The starting design is a 94-residue helical minibinder against a histidine phosphatase family protein from unclassified Desulfobacteraceae, whose sequence here may be a single domain.

Target: MNTDVRVQEEMEIVIYRHAEPMVSGNEIISGHDFPSWVLRYNDSGIIKIEPRMKKEKIVLTSNLKRSMETGKLIGEKIIPNSIFCEAEVPLVQFPAIKMRAKFWMALSRFLWLFGLKKKCESFKDAKQRVIQIIENIESHLLENQRVVIVGHGFINRLIKKKLIHRGWSLSQVEDGNKFLGKMTFRTEQPLTSF

Starting design: HPPSFKSLFPILLILFLIFVFLLDRADDSGDNDDDDDDDDDADDAAAAAEALFFFFQFLLRIQKEQLKKENHDDNDDEDKLDFAEDLFEELAHN

The binder's first and third helices lie against the target. The first sets Phe5, Phe9, Leu13, Phe16, Leu17 and Val20 along a hydrophobic stretch running from target Met99 to Phe114. The third packs Phe83, Leu87 and Leu91 alongside, while its acidic residues pair with target Lys127, Lys161 and Arg17. All structures and binding outcomes here are computed, and none is measured. Each variant is compared with its parent, the best design up to that point.

## Variant 1: Glu90Asp

Binder Glu90, on the third helix, forms a salt bridge with target Arg17. Glu90Asp is predicted to improve binding and is carried forward. Asp90 instead pairs with target Arg157 and hydrogen-bonds to Asn177, and this switch of partners probably accounts for the gain.

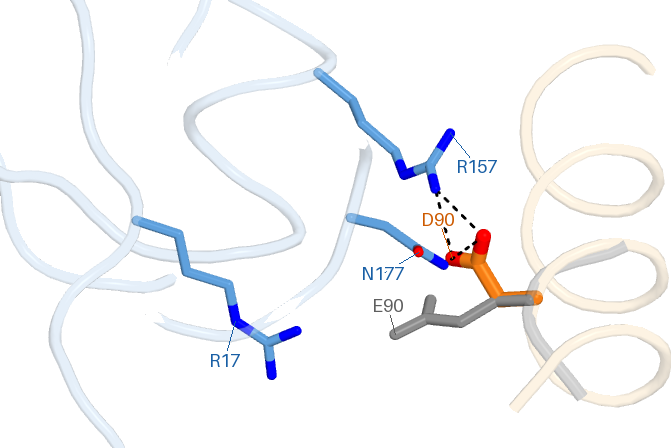
Glu90Asp with target Arg17, Arg157 and Asn177, showing the old side chain in gray, the new one in orange and target residues in blue. Here and below, any dashes link polar atoms that lie close in one sampled model; the discussion ignores those that don't recur across predictions.

## Variant 2: Leu23Ala and Lys80Phe

Binder Leu23, on the first helix, grazes target Phe103, while Lys80, on the third, rests against target Leu113 and Phe123. With Leu23Ala and Lys80Phe, the modelled interaction gets much weaker, and the parent stays. The binder has no reliable placement, so new contacts cannot be read. A rigid ring may fit poorly where a flexible lysine lies, but either change could be responsible.

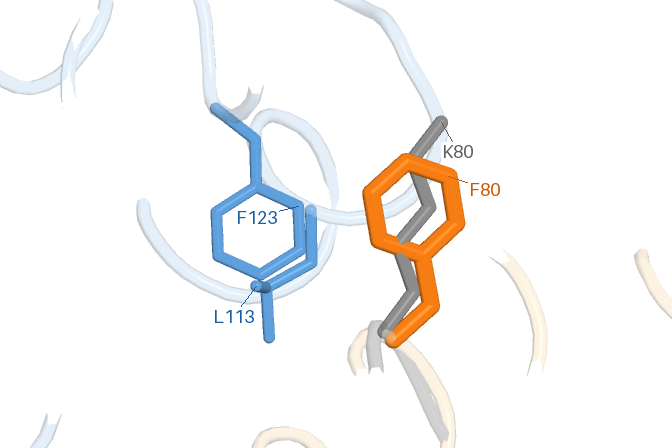
Lys80Phe with target Leu113 and Phe123.

## Variant 3: Phe83Met and Leu91Lys

Binder Phe83 sits among target Leu113, Phe123, Phe154, Arg157, Leu158 and Lys161, and binder Leu91 contacts target Phe103 and Ala106. Phe83Met with Leu91Lys is predicted to impair binding and is dropped. The binding arrangement becomes uncertain. Methionine may fill the pocket less well than a ring, and lysine brings charge to a nonpolar patch, but their effects cannot be separated.

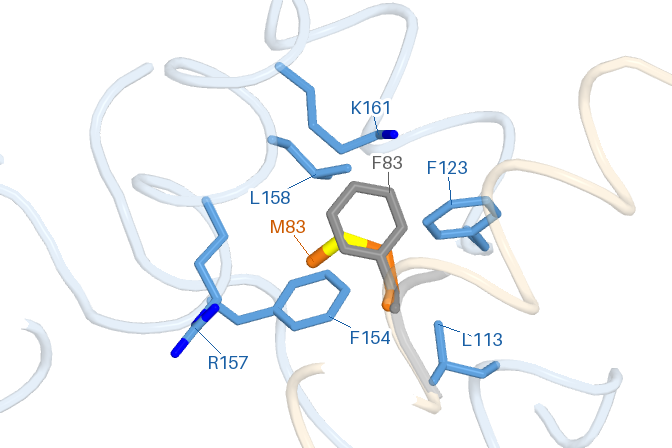
Phe83Met with target Leu113, Phe123, Phe154, Arg157, Leu158 and Lys161.

## Variant 4: Leu23Asn and Asp24Val

On the binder's first helix, Leu23 lightly touches target Phe103, and Asp24 lies against target Met99 and Phe103. Together, Leu23Asn and Asp24Val are predicted to be harmful and are not kept. Both new residues retain those partners. Elsewhere, binder Leu12 gains target Phe114 while binder Leu87 loses target Ala106, hinting at a shift in seating, though the contacts give no clear cause.

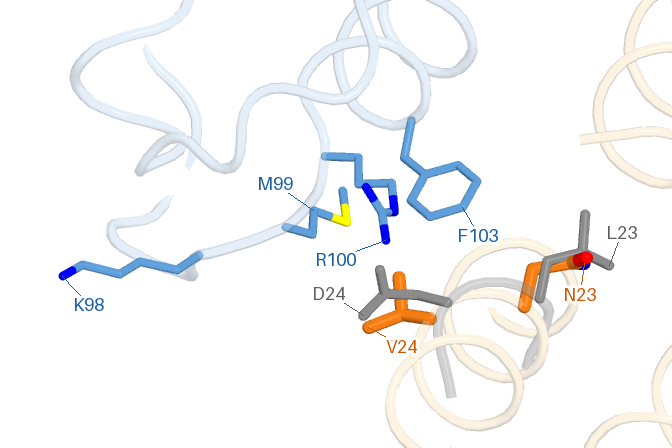
Asp24Val and Leu23Asn with target Lys98, Met99, Arg100 and Phe103.

## Variant 5: Asp27Trp and Leu91Phe

Binder Asp27 forms a salt bridge with target Arg100, and binder Leu91 meets target Phe103 and Ala106. Combining Asp27Trp and Leu91Phe is predicted to impair binding severely, so the parent stands. No dependable pose emerges. Tryptophan cannot form the salt bridge and phenylalanine may crowd leucine's site, and either or both could explain the loss.

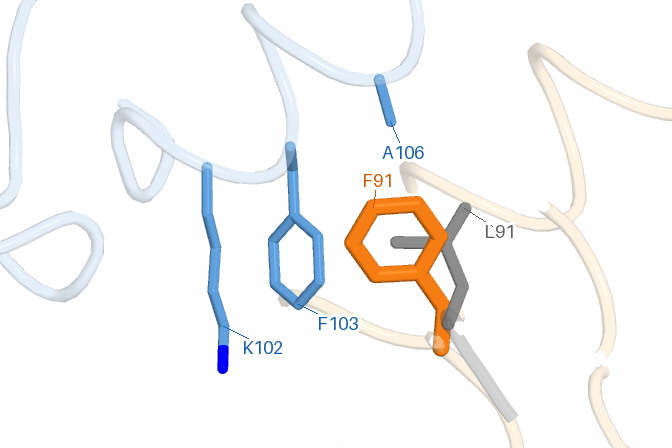
Leu91Phe with target Lys102, Phe103 and Ala106.

## Variant 6: Val20Ile and Lys80Arg

Binder Val20 contacts target Met99 and Phe103, and binder Lys80 lies along target Leu113 and Phe123. With Val20Ile and Lys80Arg, the modelled interaction gets stronger, and this variant becomes the parent. Both residues keep their partners. The larger Ile20 also reaches target Leu107, and Arg80 hydrogen-bonds to the backbone of target Leu113. Either addition could supply the gain, and both preserve the chemical character of the original residue.

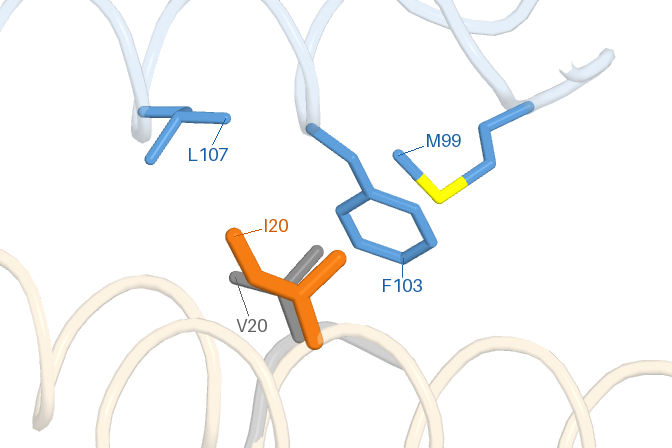
Val20Ile with target Met99, Phe103 and Leu107.

## Variant 7: Asp28Arg and Ala84Gln

Binder Asp28, on the first helix, has no lasting target contact, while Ala84, on the third, touches target Phe110 and Phe114. Asp28Arg with Ala84Gln is predicted to be helpful, and both are retained.

Arg28 packs against target Ile28 and hydrogen-bonds to the backbone of target Lys98. Gln84 keeps alanine's partners, adds target Leu113 and bonds to the backbone of target Phe110. Binder Phe9 also gains target Phe110, and binder Asp24 bonds to the backbone of target Arg100, although binder Arg80 stops packing on Leu113. Long side chains with polar tips can pack and hydrogen-bond at once, which plausibly helps at one or both positions.

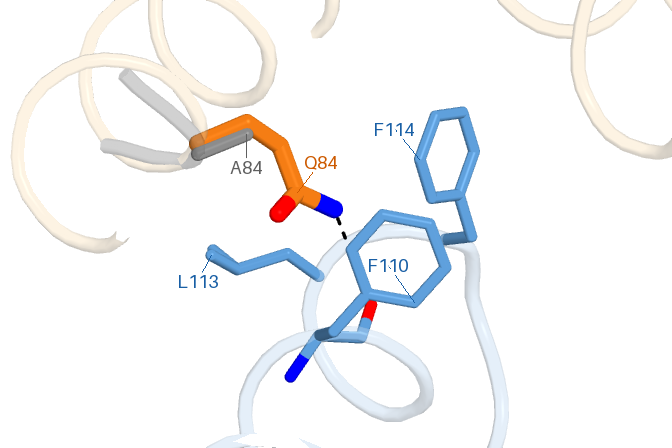
Ala84Gln with target Phe110, Leu113 and Phe114.

## Variant 8: Asp90Gln

Binder Asp90 holds a salt bridge to target Arg157 and a hydrogen bond to Asn177. Asp90Gln is predicted to be harmless but brings no gain, so aspartate stays. Gln90 hydrogen-bonds to Arg157 and packs against both partners, suggesting that engaging them matters more than carrying a negative charge.

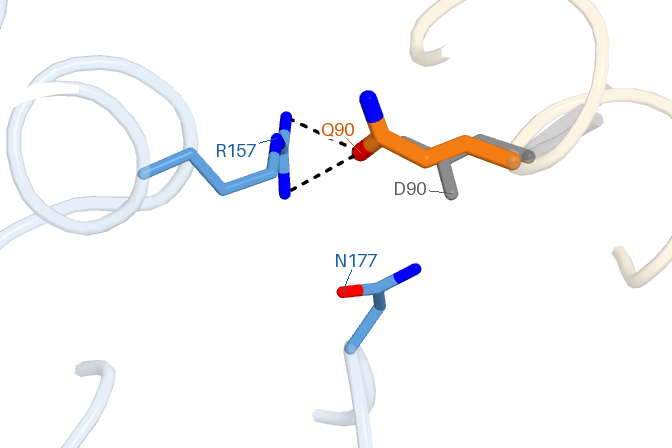
Asp90Gln with target Arg157 and Asn177.

## Variant 9: Leu12Thr and Gln84His

Binder Leu12, on the first helix, brushes target Phe110 and Phe114. Binder Gln84 packs against both of these and target Leu113, and bonds to the Phe110 backbone. Leu12Thr with Gln84His is predicted to impair binding and is discarded.

His84 reproduces glutamine's contacts, and Thr12 rests on Phe114. Binder Phe9 and Asp90 gain packing on target Leu111 and Asn177, respectively, while binder Phe56 loses Phe110. A smaller, more polar residue at position 12 may suit this aromatic surface less well, but the contacts do not settle the cause.

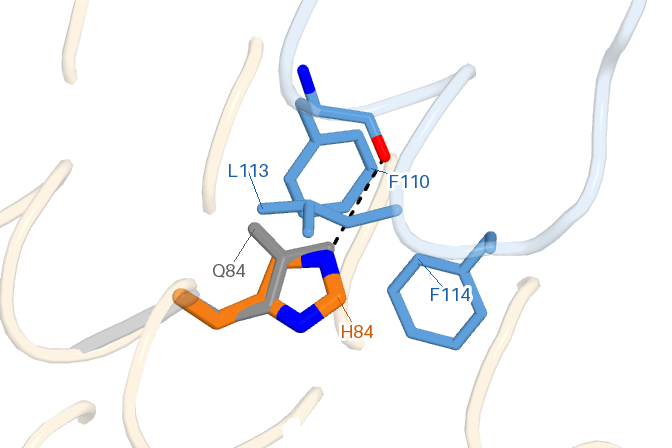
Gln84His with target Phe110, Leu113 and Phe114.

## Variant 10: Ala47Lys and Asn75Pro

Binder Ala47, on the second helix, makes no steady target contact, and Asn75, on the third, only skims target Lys127. Ala47Lys and Asn75Pro together are predicted to improve binding and pass into the parent. Neither position changes its contacts, though binder Phe9 gains target Leu111. The benefit may be indirect, perhaps because proline restricts the backbone early in the helix.

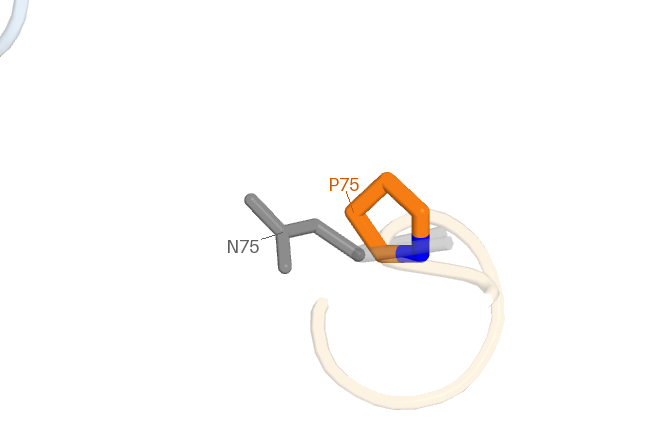
Asn75Pro, with no target residue close enough to be drawn.

## Variant 11: Phe88Ala

Binder Phe88 lies on the third helix without a persistent target contact. After Phe88Ala, the modelled interaction gets stronger, and the change is kept. Alanine has no steady contact either, so the interface offers no explanation. Removing the ring might let the binder's helices settle differently.

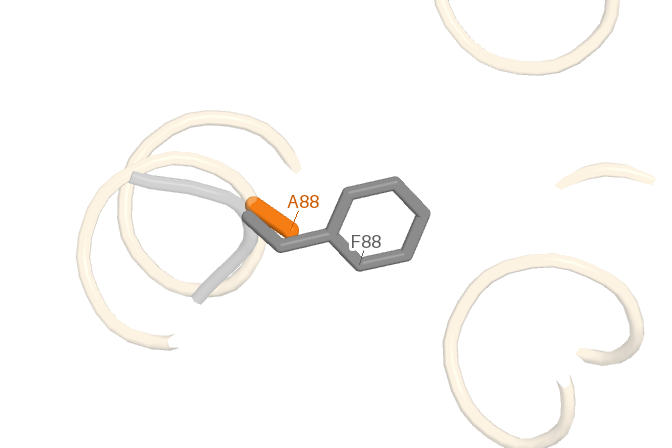
Phe88Ala, with no target residue near enough to be shown.

## Variant 12: Leu12Ala

In the current parent, binder Leu12 rests on target Phe114. Leu12Ala is predicted to be harmful, and leucine stays. Ala12 touches target Phe110 and Phe114, but binder Lys6 and Leu81 both lose their packing on Phe114, and Lys6 also loses a hydrogen bond to its backbone. Leucine's bulk probably helps organize the binder around this residue, which would also fit the earlier result with threonine.

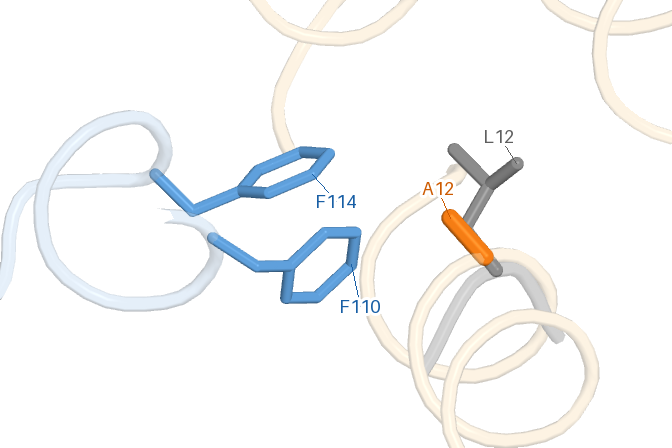
Leu12Ala with target Phe110 and Phe114.

## Variant 13: Phe5Tyr

Binder Phe5, early in the first helix, contacts target Phe114. With Phe5Tyr, predicted binding is about the same, and the parent is retained. Tyr5 keeps the contact, and binder Arg80 gains a hydrogen bond to the backbone of target Leu113. The ring appears to do the work, with little effect from the hydroxyl.

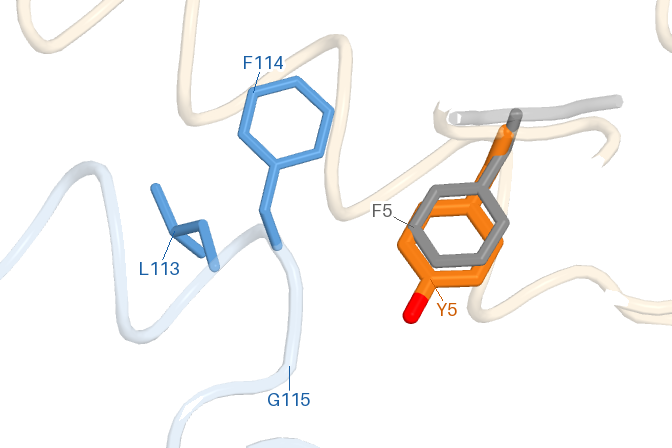
Phe5Tyr with target Leu113, Phe114 and Gly115.

## Variant 14: Asp86Glu

Binder Asp86, on the third helix, packs against target Arg157 and forms a salt bridge with it. Asp86Glu leaves the modelled interaction essentially unchanged and is not adopted. Glu86 keeps the bridge without the packing, while binder Asp76 gains packing on target Lys127. Either acid seems able to reach the flexible arginine.

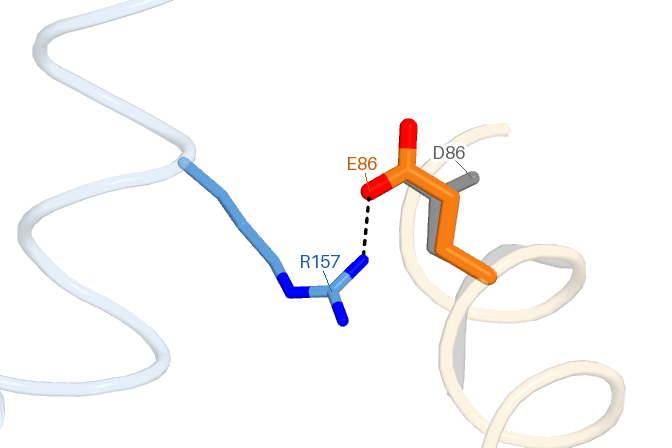
Asp86Glu with target Arg157.

## Variant 15: Ile62Ala

Binder Ile62, on the second helix, has no stable target contact. Ile62Ala is predicted to be harmless, with no advantage to carry forward. Ala62 also stays clear of the target, so bulk here probably matters little to the interface.

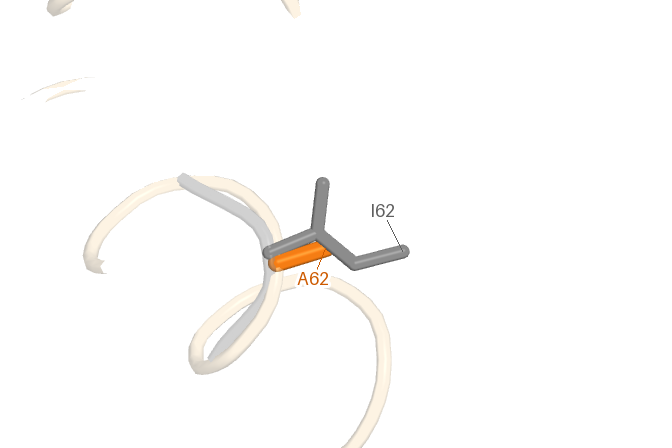
Ile62Ala, with no target residue close enough to appear.

## Variant 16: Ser4Thr

Binder Ser4, on the first helix, does not consistently touch the target. Ser4Thr makes no appreciable difference to predicted binding, so serine remains. Thr4 finds no partner, which likely explains the tolerance, and added packing between binder Asp76 and target Lys127 brings no evident benefit.

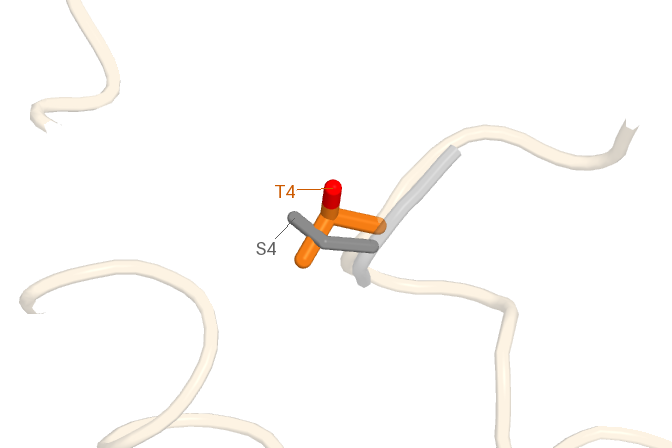
Ser4Thr, with no target residue within drawing range.

## Variant 17: Phe58Ala

Binder Phe58, on the second helix, lacks a lasting target contact. The modelled interaction holds steady with Phe58Ala, and the parent is kept. Ala58 has no target partner either, suggesting that this ring contributes little to the interface.

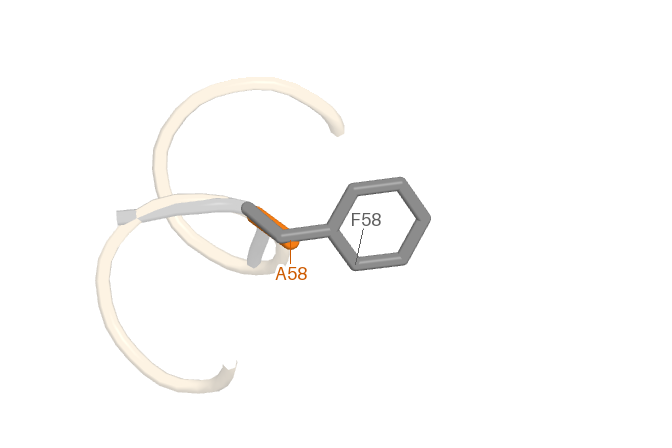
Phe58Ala, with no target residue near enough to be drawn.

## The final design

Variant 11 is the best overall, with a confidently modelled interface and far better predicted binding than the start. It carries Val20Ile, Asp28Arg, Ala47Lys, Asn75Pro, Lys80Arg, Ala84Gln, Phe88Ala and Glu90Asp.

Final design: HPPSFKSLFPILLILFLIFIFLLDRADRSGDNDDDDDDDDDADDAAKAAEALFFFFQFLLRIQKEQLKKENHDDPDDEDRLDFQEDLAEDLAHN

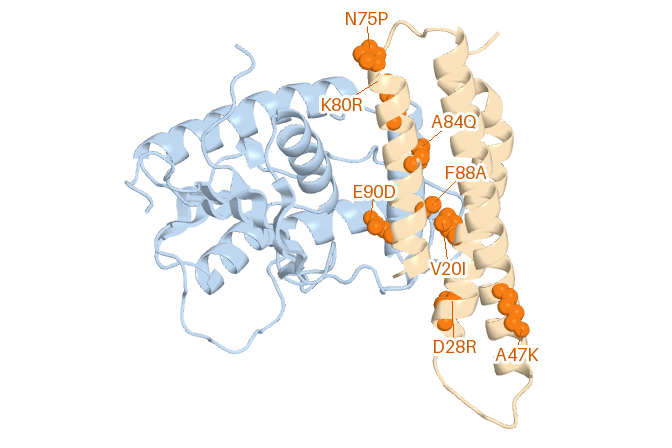
The final complex, with the target in pale blue, the binder in pale orange and side chains that differ from the start as orange spheres.

## What the target wants

The predictions favor hydrophobic cover over target Met99, Phe103, Ala106, Leu107, Phe110, Leu111 and Phe114. The binder supplies an aromatic ring at position 5, phenylalanines at 9 and 16, isoleucine at 20 and leucines at 12, 13, 17, 23, 87 and 91. Binder Phe83 fills the neighboring pocket around target Phe123, Phe154 and Leu158.

Around this core, the favored designs set acids against the target's basic residues: binder Asp27 with Arg100 and Lys102, Asp76 and Asp79 with Lys127, Asp79 and Asp82 with Lys161, and Asp86 and Asp90 with Arg157. Glutamate serves equally at 86, as does glutamine at 90. Binder Lys6, Asp24 and Gln84 add hydrogen bonds to the target backbone, and long side chains at 28 and 80 pack on target Ile28 and Phe123. Away from the interface, the predictions prefer alanine to phenylalanine at binder position 88.

They argue most directly against shrinking binder Leu12. They also caution against aromatic residues at 27, 80 and 91, lysine at 91, valine at 24 and replacing Leu23 or Phe83, although each of these appears only alongside another change.